The target is a protein from Bacillaceae, annotated as a predicted CoA-binding protein. The site is a patch of helices and adjoining loops that offers tyrosine rings, charged side chains and exposed backbone.

Target sequence: MVKHNSDQIKKLFTNTKTIAVVGLSDNPNRISYQVSRVMQSAGFKIIPVNPNIESALDEPAYATLYDIPESIEIVNVFRKSIFLKDIARATYNIGCPVLWAQQGVIDEELNCLYNDKLIVIMDTCIKLAYQQIGINRHN

The starting design, a 93-residue minibinder: NNEPISEEAMEQFRELHRLLEEHARKNPRQREDFERLIEIVRALMRSGTRREGREAMDALLKLAREIFRQHPELQRERREFYEEMDKAQELMQ

Predicted starting complex, target first:
Amino acid sequence: MVKHNSDQIKKLFTNTKTIAVVGLSDNPNRISYQVSRVMQSAGFKIIPVNPNIESALDEPAYATLYDIPESIEIVNVFRKSIFLKDIARATYNIGCPVLWAQQGVIDEELNCLYNDKLIVIMDTCIKLAYQQIGINRHN
Amino acid sequence: NNEPISEEAMEQFRELHRLLEEHARKNPRQREDFERLIEIVRALMRSGTRREGREAMDALLKLAREIFRQHPELQRERREFYEEMDKAQELMQ
Repeated sequence: MVKHNSDQIKKLFTNTKTIAVVGLSDNPNRISYQVSRVMQSAGFKIIPVNPNIESALDEPAYATLYDIPESIEIVNVFRKSIFLKDIARATYNIGCPVLWAQQGVIDEELNCLYNDKLIVIMDTCIKLAYQQIGINRHN
Repeated sequence: NNEPISEEAMEQFRELHRLLEEHARKNPRQREDFERLIEIVRALMRSGTRREGREAMDALLKLAREIFRQHPELQRERREFYEEMDKAQELMQ
């Protein structure tokens, strides 16, 4: 599994305004909601991608990545690993540079398939990574 | 790769061509934009190898992103295009 250092992660977040969250729930008790709420509070625009809801975190939801009418810098994934290849292809197709899969979401072929086409982060909580780079800034 | 493009992938490129012709017909204000996409699909259908086909598909995606960003009212056309591109890309893996 490819690991990214803190400078790479910091640059990635510095270049990010909008995060599309695939599998974001509208239930406040679900981890996808809780993580995304923290990222929204940090100033990122959150776009929910989930065909089963109308909205989450006061943002309208879209059924697919292809329905989003604006630029996306990170696609964040809270879906089973079996869906990750299709999500990666959609991320690439819409011109989003980063695919970020949460803890437990892994496809071992993605780094090979998308070398030089996408930055692929897997099995990593975006909230914890964001909080960690803030701590590293004070050193 | 120098491997030839499969007949299944070629049929999918023909489906994509047909879709873009319909988009051009139904959207006369963007007809020139869709004709630019059609030109790349015609080049894609003339590709001899999978590598050449993938290069043409990347060019197609680049132009399509630009067109659909400039014309957000074309939501159905954008979704239909990406759905057919998904199928083509899967066949070209």

Binder helix 3 meets target Y92 through G95, while helix 4 lies against target Y66, R89 and N93. All structures and binding effects here are model predictions, and experiments might show something different. Each variant is made from, and compared with, the working design, the best one so far.

Q: Binder R78, on helix 4, hydrogen-bonds to the backbone of target Y66 and I68. What does R78I do?

A: It is predicted to impair binding. I78 makes no lasting contact, although binder D58 gains a salt bridge with target K117. Isoleucine's side chain cannot hydrogen-bond, which probably explains the loss. R78 stays.

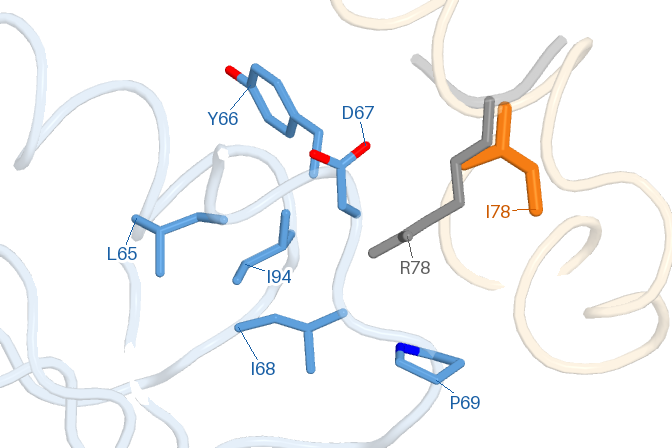
R78I near target Y66 and I68, with the old side chain gray, the new one orange and target residues blue. The close-ups each come from a single predicted structure, whose polar contacts are dashed; the discussion ignores those that don't recur across predictions.

Q: Also on helix 4, binder M85 has no stable contact, while Q89 rests against target R89 and hydrogen-bonds to target N93. How does M85V+Q89T fare?

A: The pair is predicted to improve binding, and both swaps enter the working design. T89 keeps glutamine's contacts and also packs against target N93, which V85 just grazes. Binder D86 and E90 add contacts with target R89, and binder Q93 hydrogen-bonds to target Y114. Smaller side chains may let the helix settle closer, though neither swap can be credited alone.

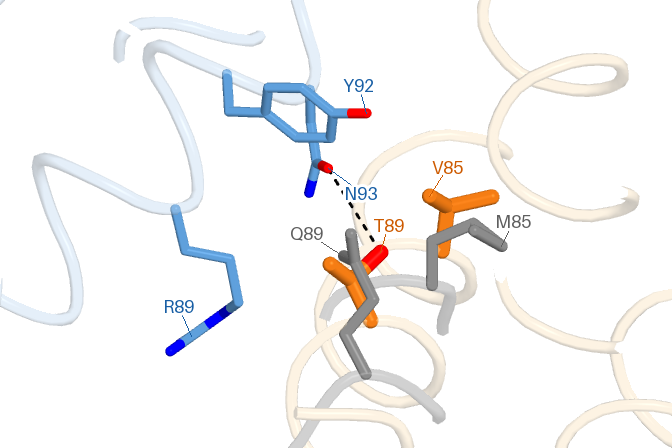
M85V+Q89T beside target R89, Y92 and N93.

Q: Binder D58 hydrogen-bonds to target Y92, and binder R78 to the target backbone. Binder D86 hydrogen-bonds to target Y66 and forms a salt bridge with target R89. What follows from D58I+R78I+D86Y?

A: Binding is predicted to be severely impaired, with no reliable placement of the binder, so the variant is dropped. Removing polar links from both helices at once is the likely cause, but each swap's share is unknown.

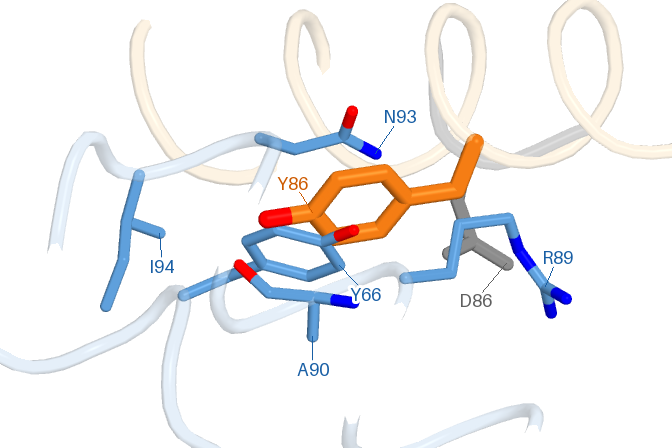
D86Y laid onto the earlier design's pose, near target Y66, R89 and N93.

Q: Binder T89 sits against target R89 and N93, hydrogen-bonding to the latter. What about T89N?

A: This swap is predicted to impair binding, and threonine remains. Asparagine keeps the hydrogen bond but no longer packs against target N93, and binder E90 loses a salt bridge with target R89. Threonine's branched shape seems to supply a fit that hydrogen bonding alone does not.

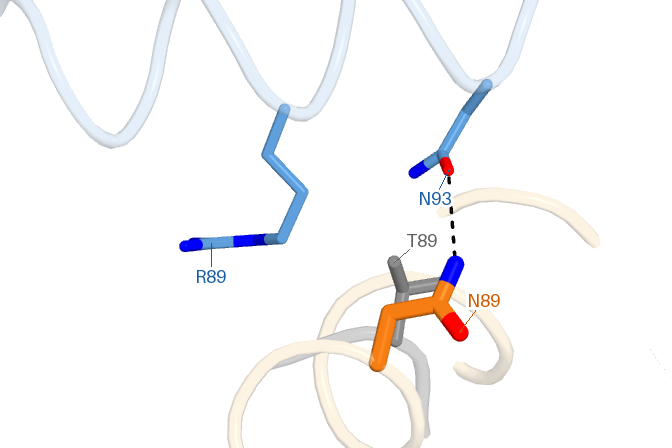
T89N with target R89 and N93.

Q: Binder R69, on helix 3, brushes target S71. Binder E90, on helix 4, pairs with target R89 but lies near the like charge of target D86. Where does R69T+E90D lead?

A: The prediction is impaired binding, so neither swap is kept. D90 preserves the salt bridge, T69 has no lasting contact, and binder R65 loses its hydrogen bonds to the target backbone. The trouble may lie on helix 3, although the swaps are not tested separately.

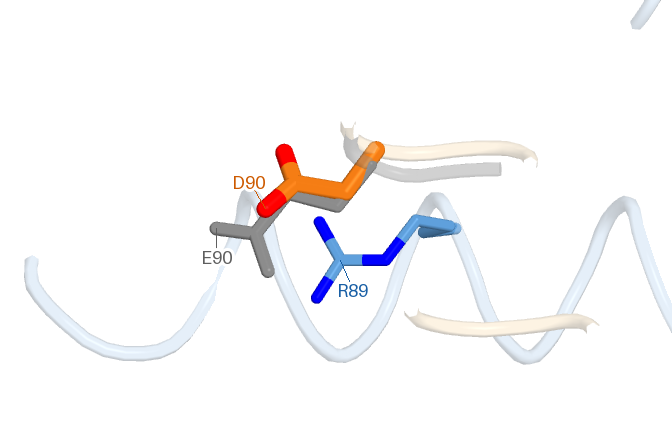
E90D next to target R89.

Q: Binder R65, on helix 3, hydrogen-bonds to the backbone of target Y92 and N93 and lies against I94 and G95. Binder R69 skims target S71. What happens with R65Q+R69H?

A: Together they are predicted to impair binding, and both arginines stay. Q65 only grazes target I94 and G95, as H69 does target E70 and S71. The missing backbone hydrogen bonds are a plausible cause.

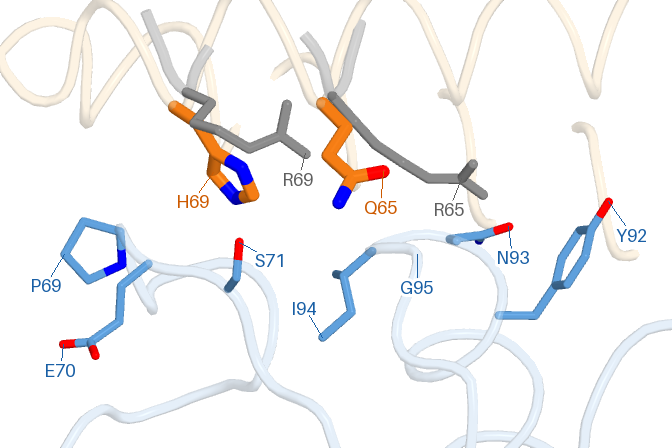
R65Q+R69H near target E70, S71 and Y92 through G95.

Q: Binder L61 nestles against target Y92 and N93, whose backbone binder R65 holds from a turn further along helix 3. How does L61W+R65L turn out?

A: It is predicted to impair binding greatly and is set aside. No dependable bound arrangement emerges. Tryptophan may be too bulky here, and leucine cannot replace arginine's hydrogen bonds, so either swap could be responsible.

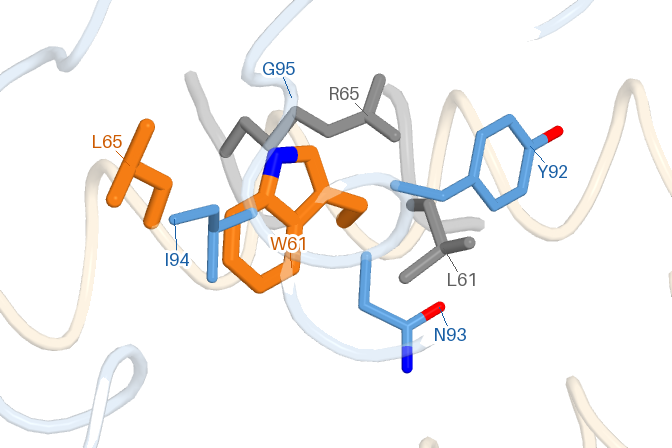
L61W+R65L with target Y92, N93, I94 and G95.

Q: On helix 4, binder R79 forms a salt bridge with target D67, and binder Y82 leans on target Y66 and N93. What is the effect of R79I+Y82M?

A: A large impairment of binding is predicted, and the binder's position becomes uncertain. Giving up a charge pair and an aromatic surface together probably leaves this part of the helix poorly anchored. The working design is unchanged.

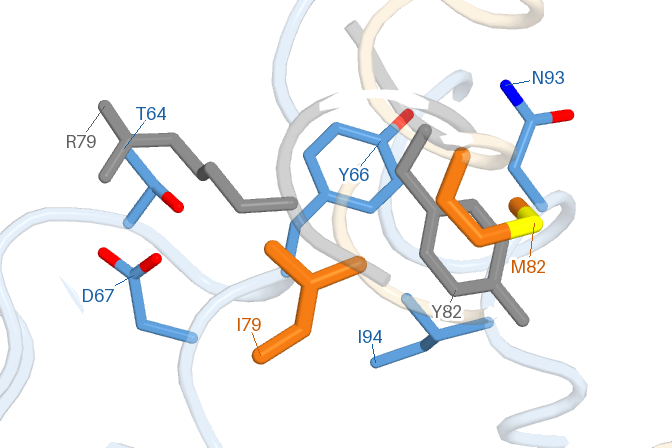
R79I+Y82M near target Y66, D67 and N93.

Q: Suppose only binder Y82, which lies against target Y66 and N93, is changed. What does Y82L give?

A: Predicted binding is about the same, and tyrosine is retained. Leucine touches the same target residues. Binder D58 gains a salt bridge with target K117, while binder R65 loses some of its hold on target N93 and I94. Hydrophobic packing at position 82 seems to matter more than the ring or its hydroxyl.

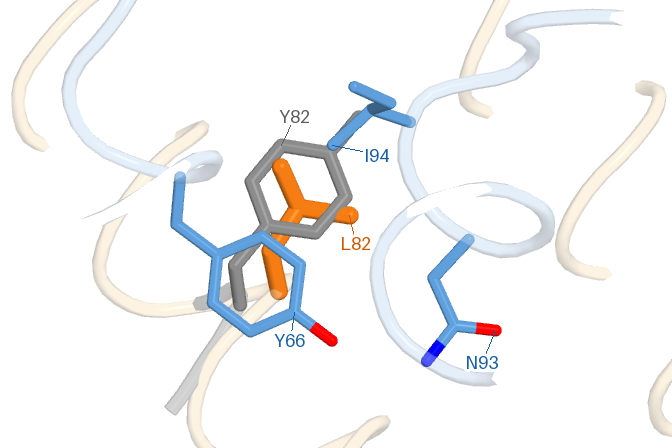
Y82L beside target Y66, N93 and I94.

Q: Binder L61 covers target Y92 and N93, and binder R65 bonds to their backbone. What comes of L61S+R65M?

A: This variant is predicted to impair binding sharply, yields no trustworthy complex and is discarded. Serine offers little hydrophobic surface, and methionine's side chain donates no hydrogen bond. As with L61W+R65L, the two possible costs cannot be separated.

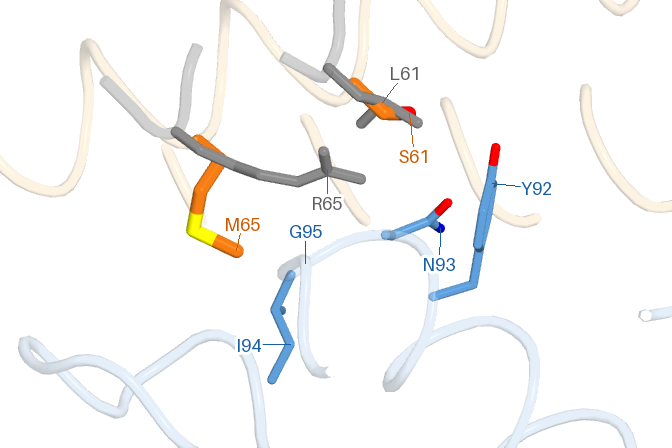
L61S+R65M alongside target Y92 through G95.

Q: Binder T89 hydrogen-bonds to target N93 and touches the positively charged target R89. What does T89E bring?

A: It is predicted to impair binding heavily, so T89 stays. E89 finds no stable partner and the binder shifts, making some new contacts but losing the hydrogen bond from binder D58 to target Y92. A longer, charged side chain probably cannot fit where threonine sits, even with an opposite charge nearby.

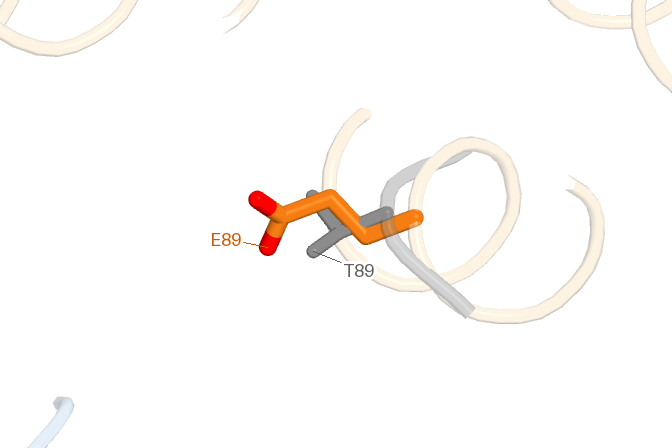
T89E with the old binder laid onto the new pose, and no target residue close enough to draw.

Q: Binder D86 packs against target Y66 and R89, with a hydrogen bond to the tyrosine and a salt bridge to the arginine. How does D86W compare?

A: Binding is predicted to be greatly impaired, and no convincing pose is found. Tryptophan can stack on tyrosine or arginine in principle, but this spot appears to need the small carboxylate that links both. D86 is kept.

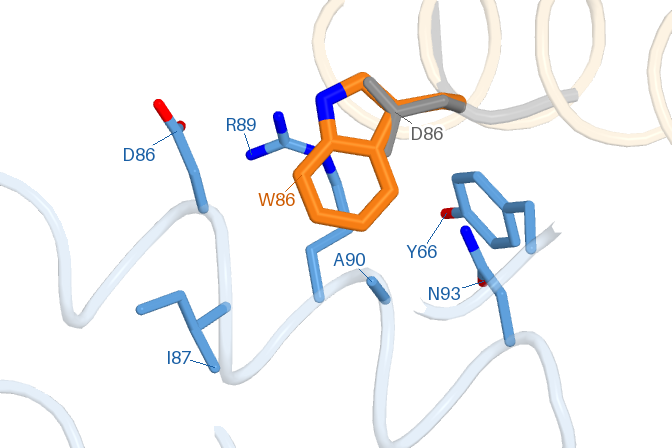
D86W laid onto the earlier design's pose, among target Y66, R89, A90 and N93.

Q: Binder R65 reaches the backbone of target Y92 and N93 and rests on I94 and G95. What should we expect from R65N?

A: The swap is predicted to improve binding and joins the working design. N65 keeps the hydrogen bond to the backbone of target N93 and the packing against I94. The contacts alone do not explain the gain. Perhaps a short amide holds the backbone while giving up less freedom of motion than arginine. The longer glutamine makes no such bond, though it is seen only alongside R69H.

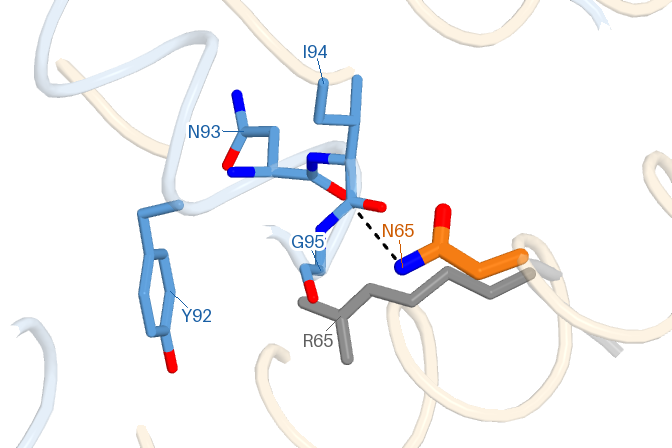
R65N against target Y92, N93, I94 and G95.

Q: Binder Q93, in the loop at the chain's end, hydrogen-bonds to target Y114. What does Q93E change?

A: Impaired binding is predicted, and the swap is not adopted. E93 trades target Y114 for a salt bridge with target R89, while binder D86 stops packing against that arginine. Another acid may merely compete for a partner that is already engaged.

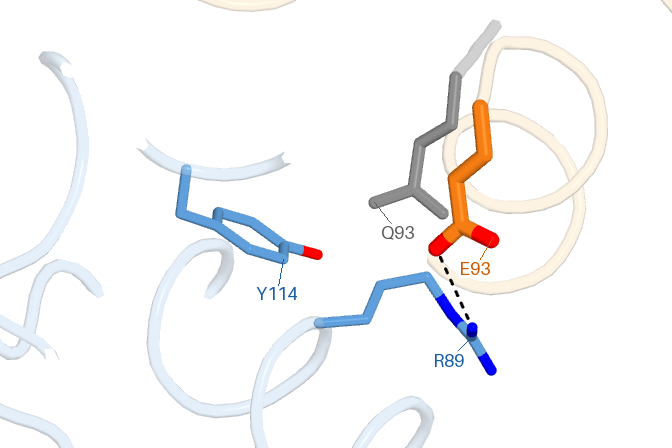
Q93E with target R89 and Y114.

Q: Binder R78 hydrogen-bonds to the backbone of target Y66 and I68. How does the design respond to R78Q?

A: The swap is predicted to impair binding severely, so arginine remains. Q78 has no persistent contact, and binder D86 and E90 each lose a polar link to target R89. Since isoleucine also loses touch here, arginine's reach and charge probably matter. Why glutamine costs more is not clear.

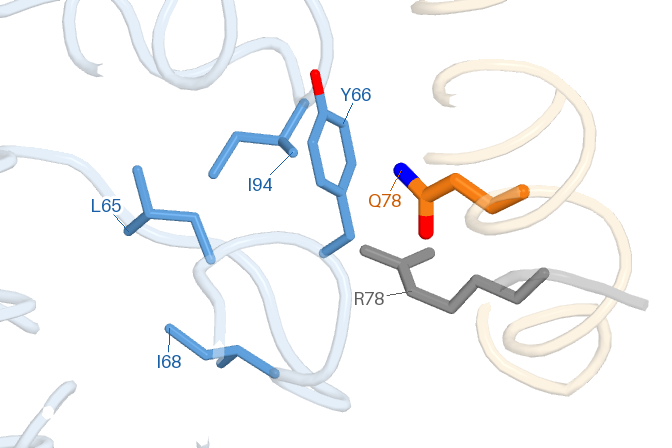
R78Q near target L65, Y66, I68 and I94.

Q: Binder A59, on helix 3, has no regular contact, binder E90 pairs with target R89 close to target D86, and binder Q93 bonds to target Y114. What results from A59K+E90K+Q93F?

A: The combination is predicted to improve binding, and all three swaps are carried forward. F93 packs among target Y92, L113, Y114 and K117. K90 still lies against target R89 despite their like charges, and K59 makes no lasting contact. Binder R69 gains a hydrogen bond to the backbone of target I94. Covering a largely hydrophobic patch with the phenyl ring is an appealing explanation, but no variant isolates it.

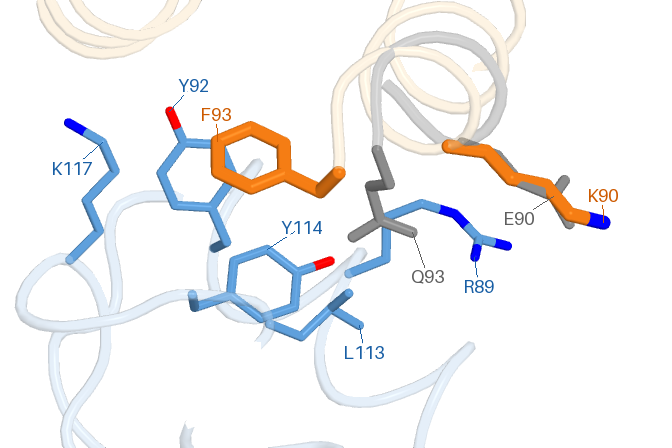
E90K+Q93F with target R89, Y92, L113, Y114 and K117.

Q: Binder N65 now hydrogen-bonds to the backbone of target N93 and I94. What does N65D do?

A: It is predicted to impair binding drastically, leaving no credible placement, and N65 stays. Aspartate has nearly the same shape but replaces the amide's hydrogen-bond donor with a negative charge, which backbone carbonyl oxygens would likely repel.

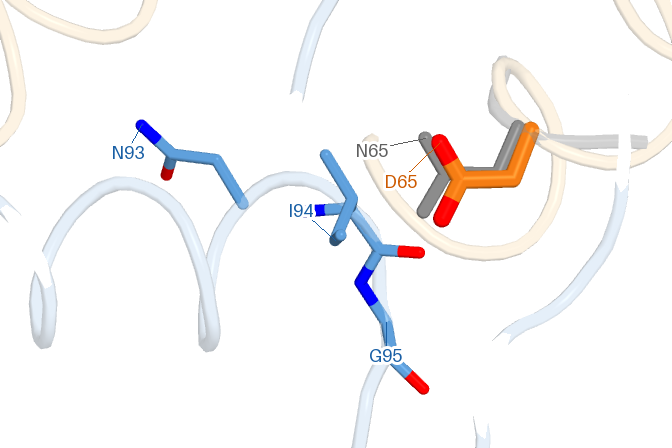
N65D laid onto the earlier design's pose, by target N93, I94 and G95.

Q: Binder R78 now only brushes target Y66, D67 and P69, while binder D86 still links target Y66 and R89. How does R78Y+D86S fare?

A: Here binding is predicted to be strongly impaired, with no well-defined complex, and neither swap is taken. Serine cannot form the salt bridge, which fits the D86W result. Other swaps at position 78 are costly too, so tyrosine may contribute.

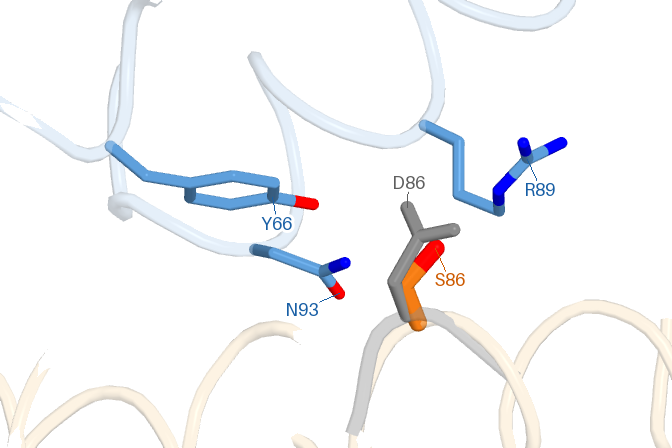
D86S laid onto the earlier design's pose, near target Y66, R89 and N93.

The best design overall carries A59K+R65N+M85V+Q89T+E90K+Q93F. It is predicted to bind far better than the starting design, and its interface is modelled with confidence.

Its sequence: NNEPISEEAMEQFRELHRLLEEHARKNPRQREDFERLIEIVRALMRSGTRREGREAMDKLLKLANEIFRQHPELQRERREFYEEVDKATKLMF

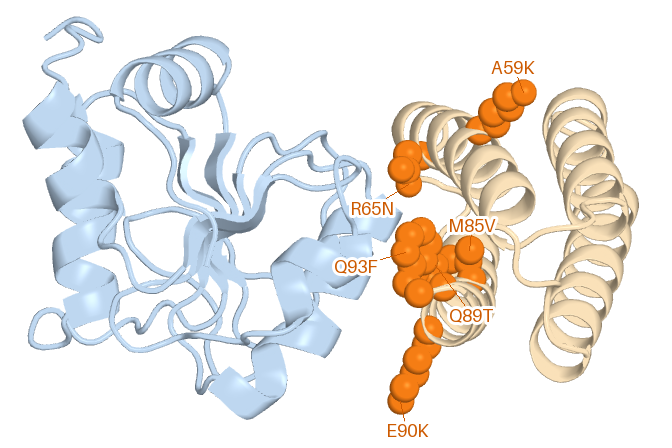
The whole final complex, with the target pale blue, the binder pale orange and side chains that differ from the start as orange spheres.

So what does this target want from a binder? On helix 3, the predictions favor a hydrogen-bond donor at binder position 65 for the backbone of target N93 and I94, with asparagine the best of those tried. Binder L61 packs against target Y92 and N93, binder D58 engages target Y92 and K117, and binder R69 reaches the target loops, although none of these three is tested alone.

On helix 4, they favor aspartate at binder position 86 between target Y66 and R89, and compact threonine at position 89 against target N93. Binder position 82 accepts tyrosine or leucine against target Y66, and position 78 does best as arginine, even though its final contacts are light. At the binder's tail, F93 covers the patch around target L113 and Y114, and is favored as part of a set with K59 and K90.

The predictions argue against acids at binder positions 65, 89 and 93, against a bulky ring in place of binder D86, and against trading polar anchors for hydrophobic side chains. They reward a side chain whose length and hydrogen bonding suit its partner more consistently than one that simply brings an opposite charge close.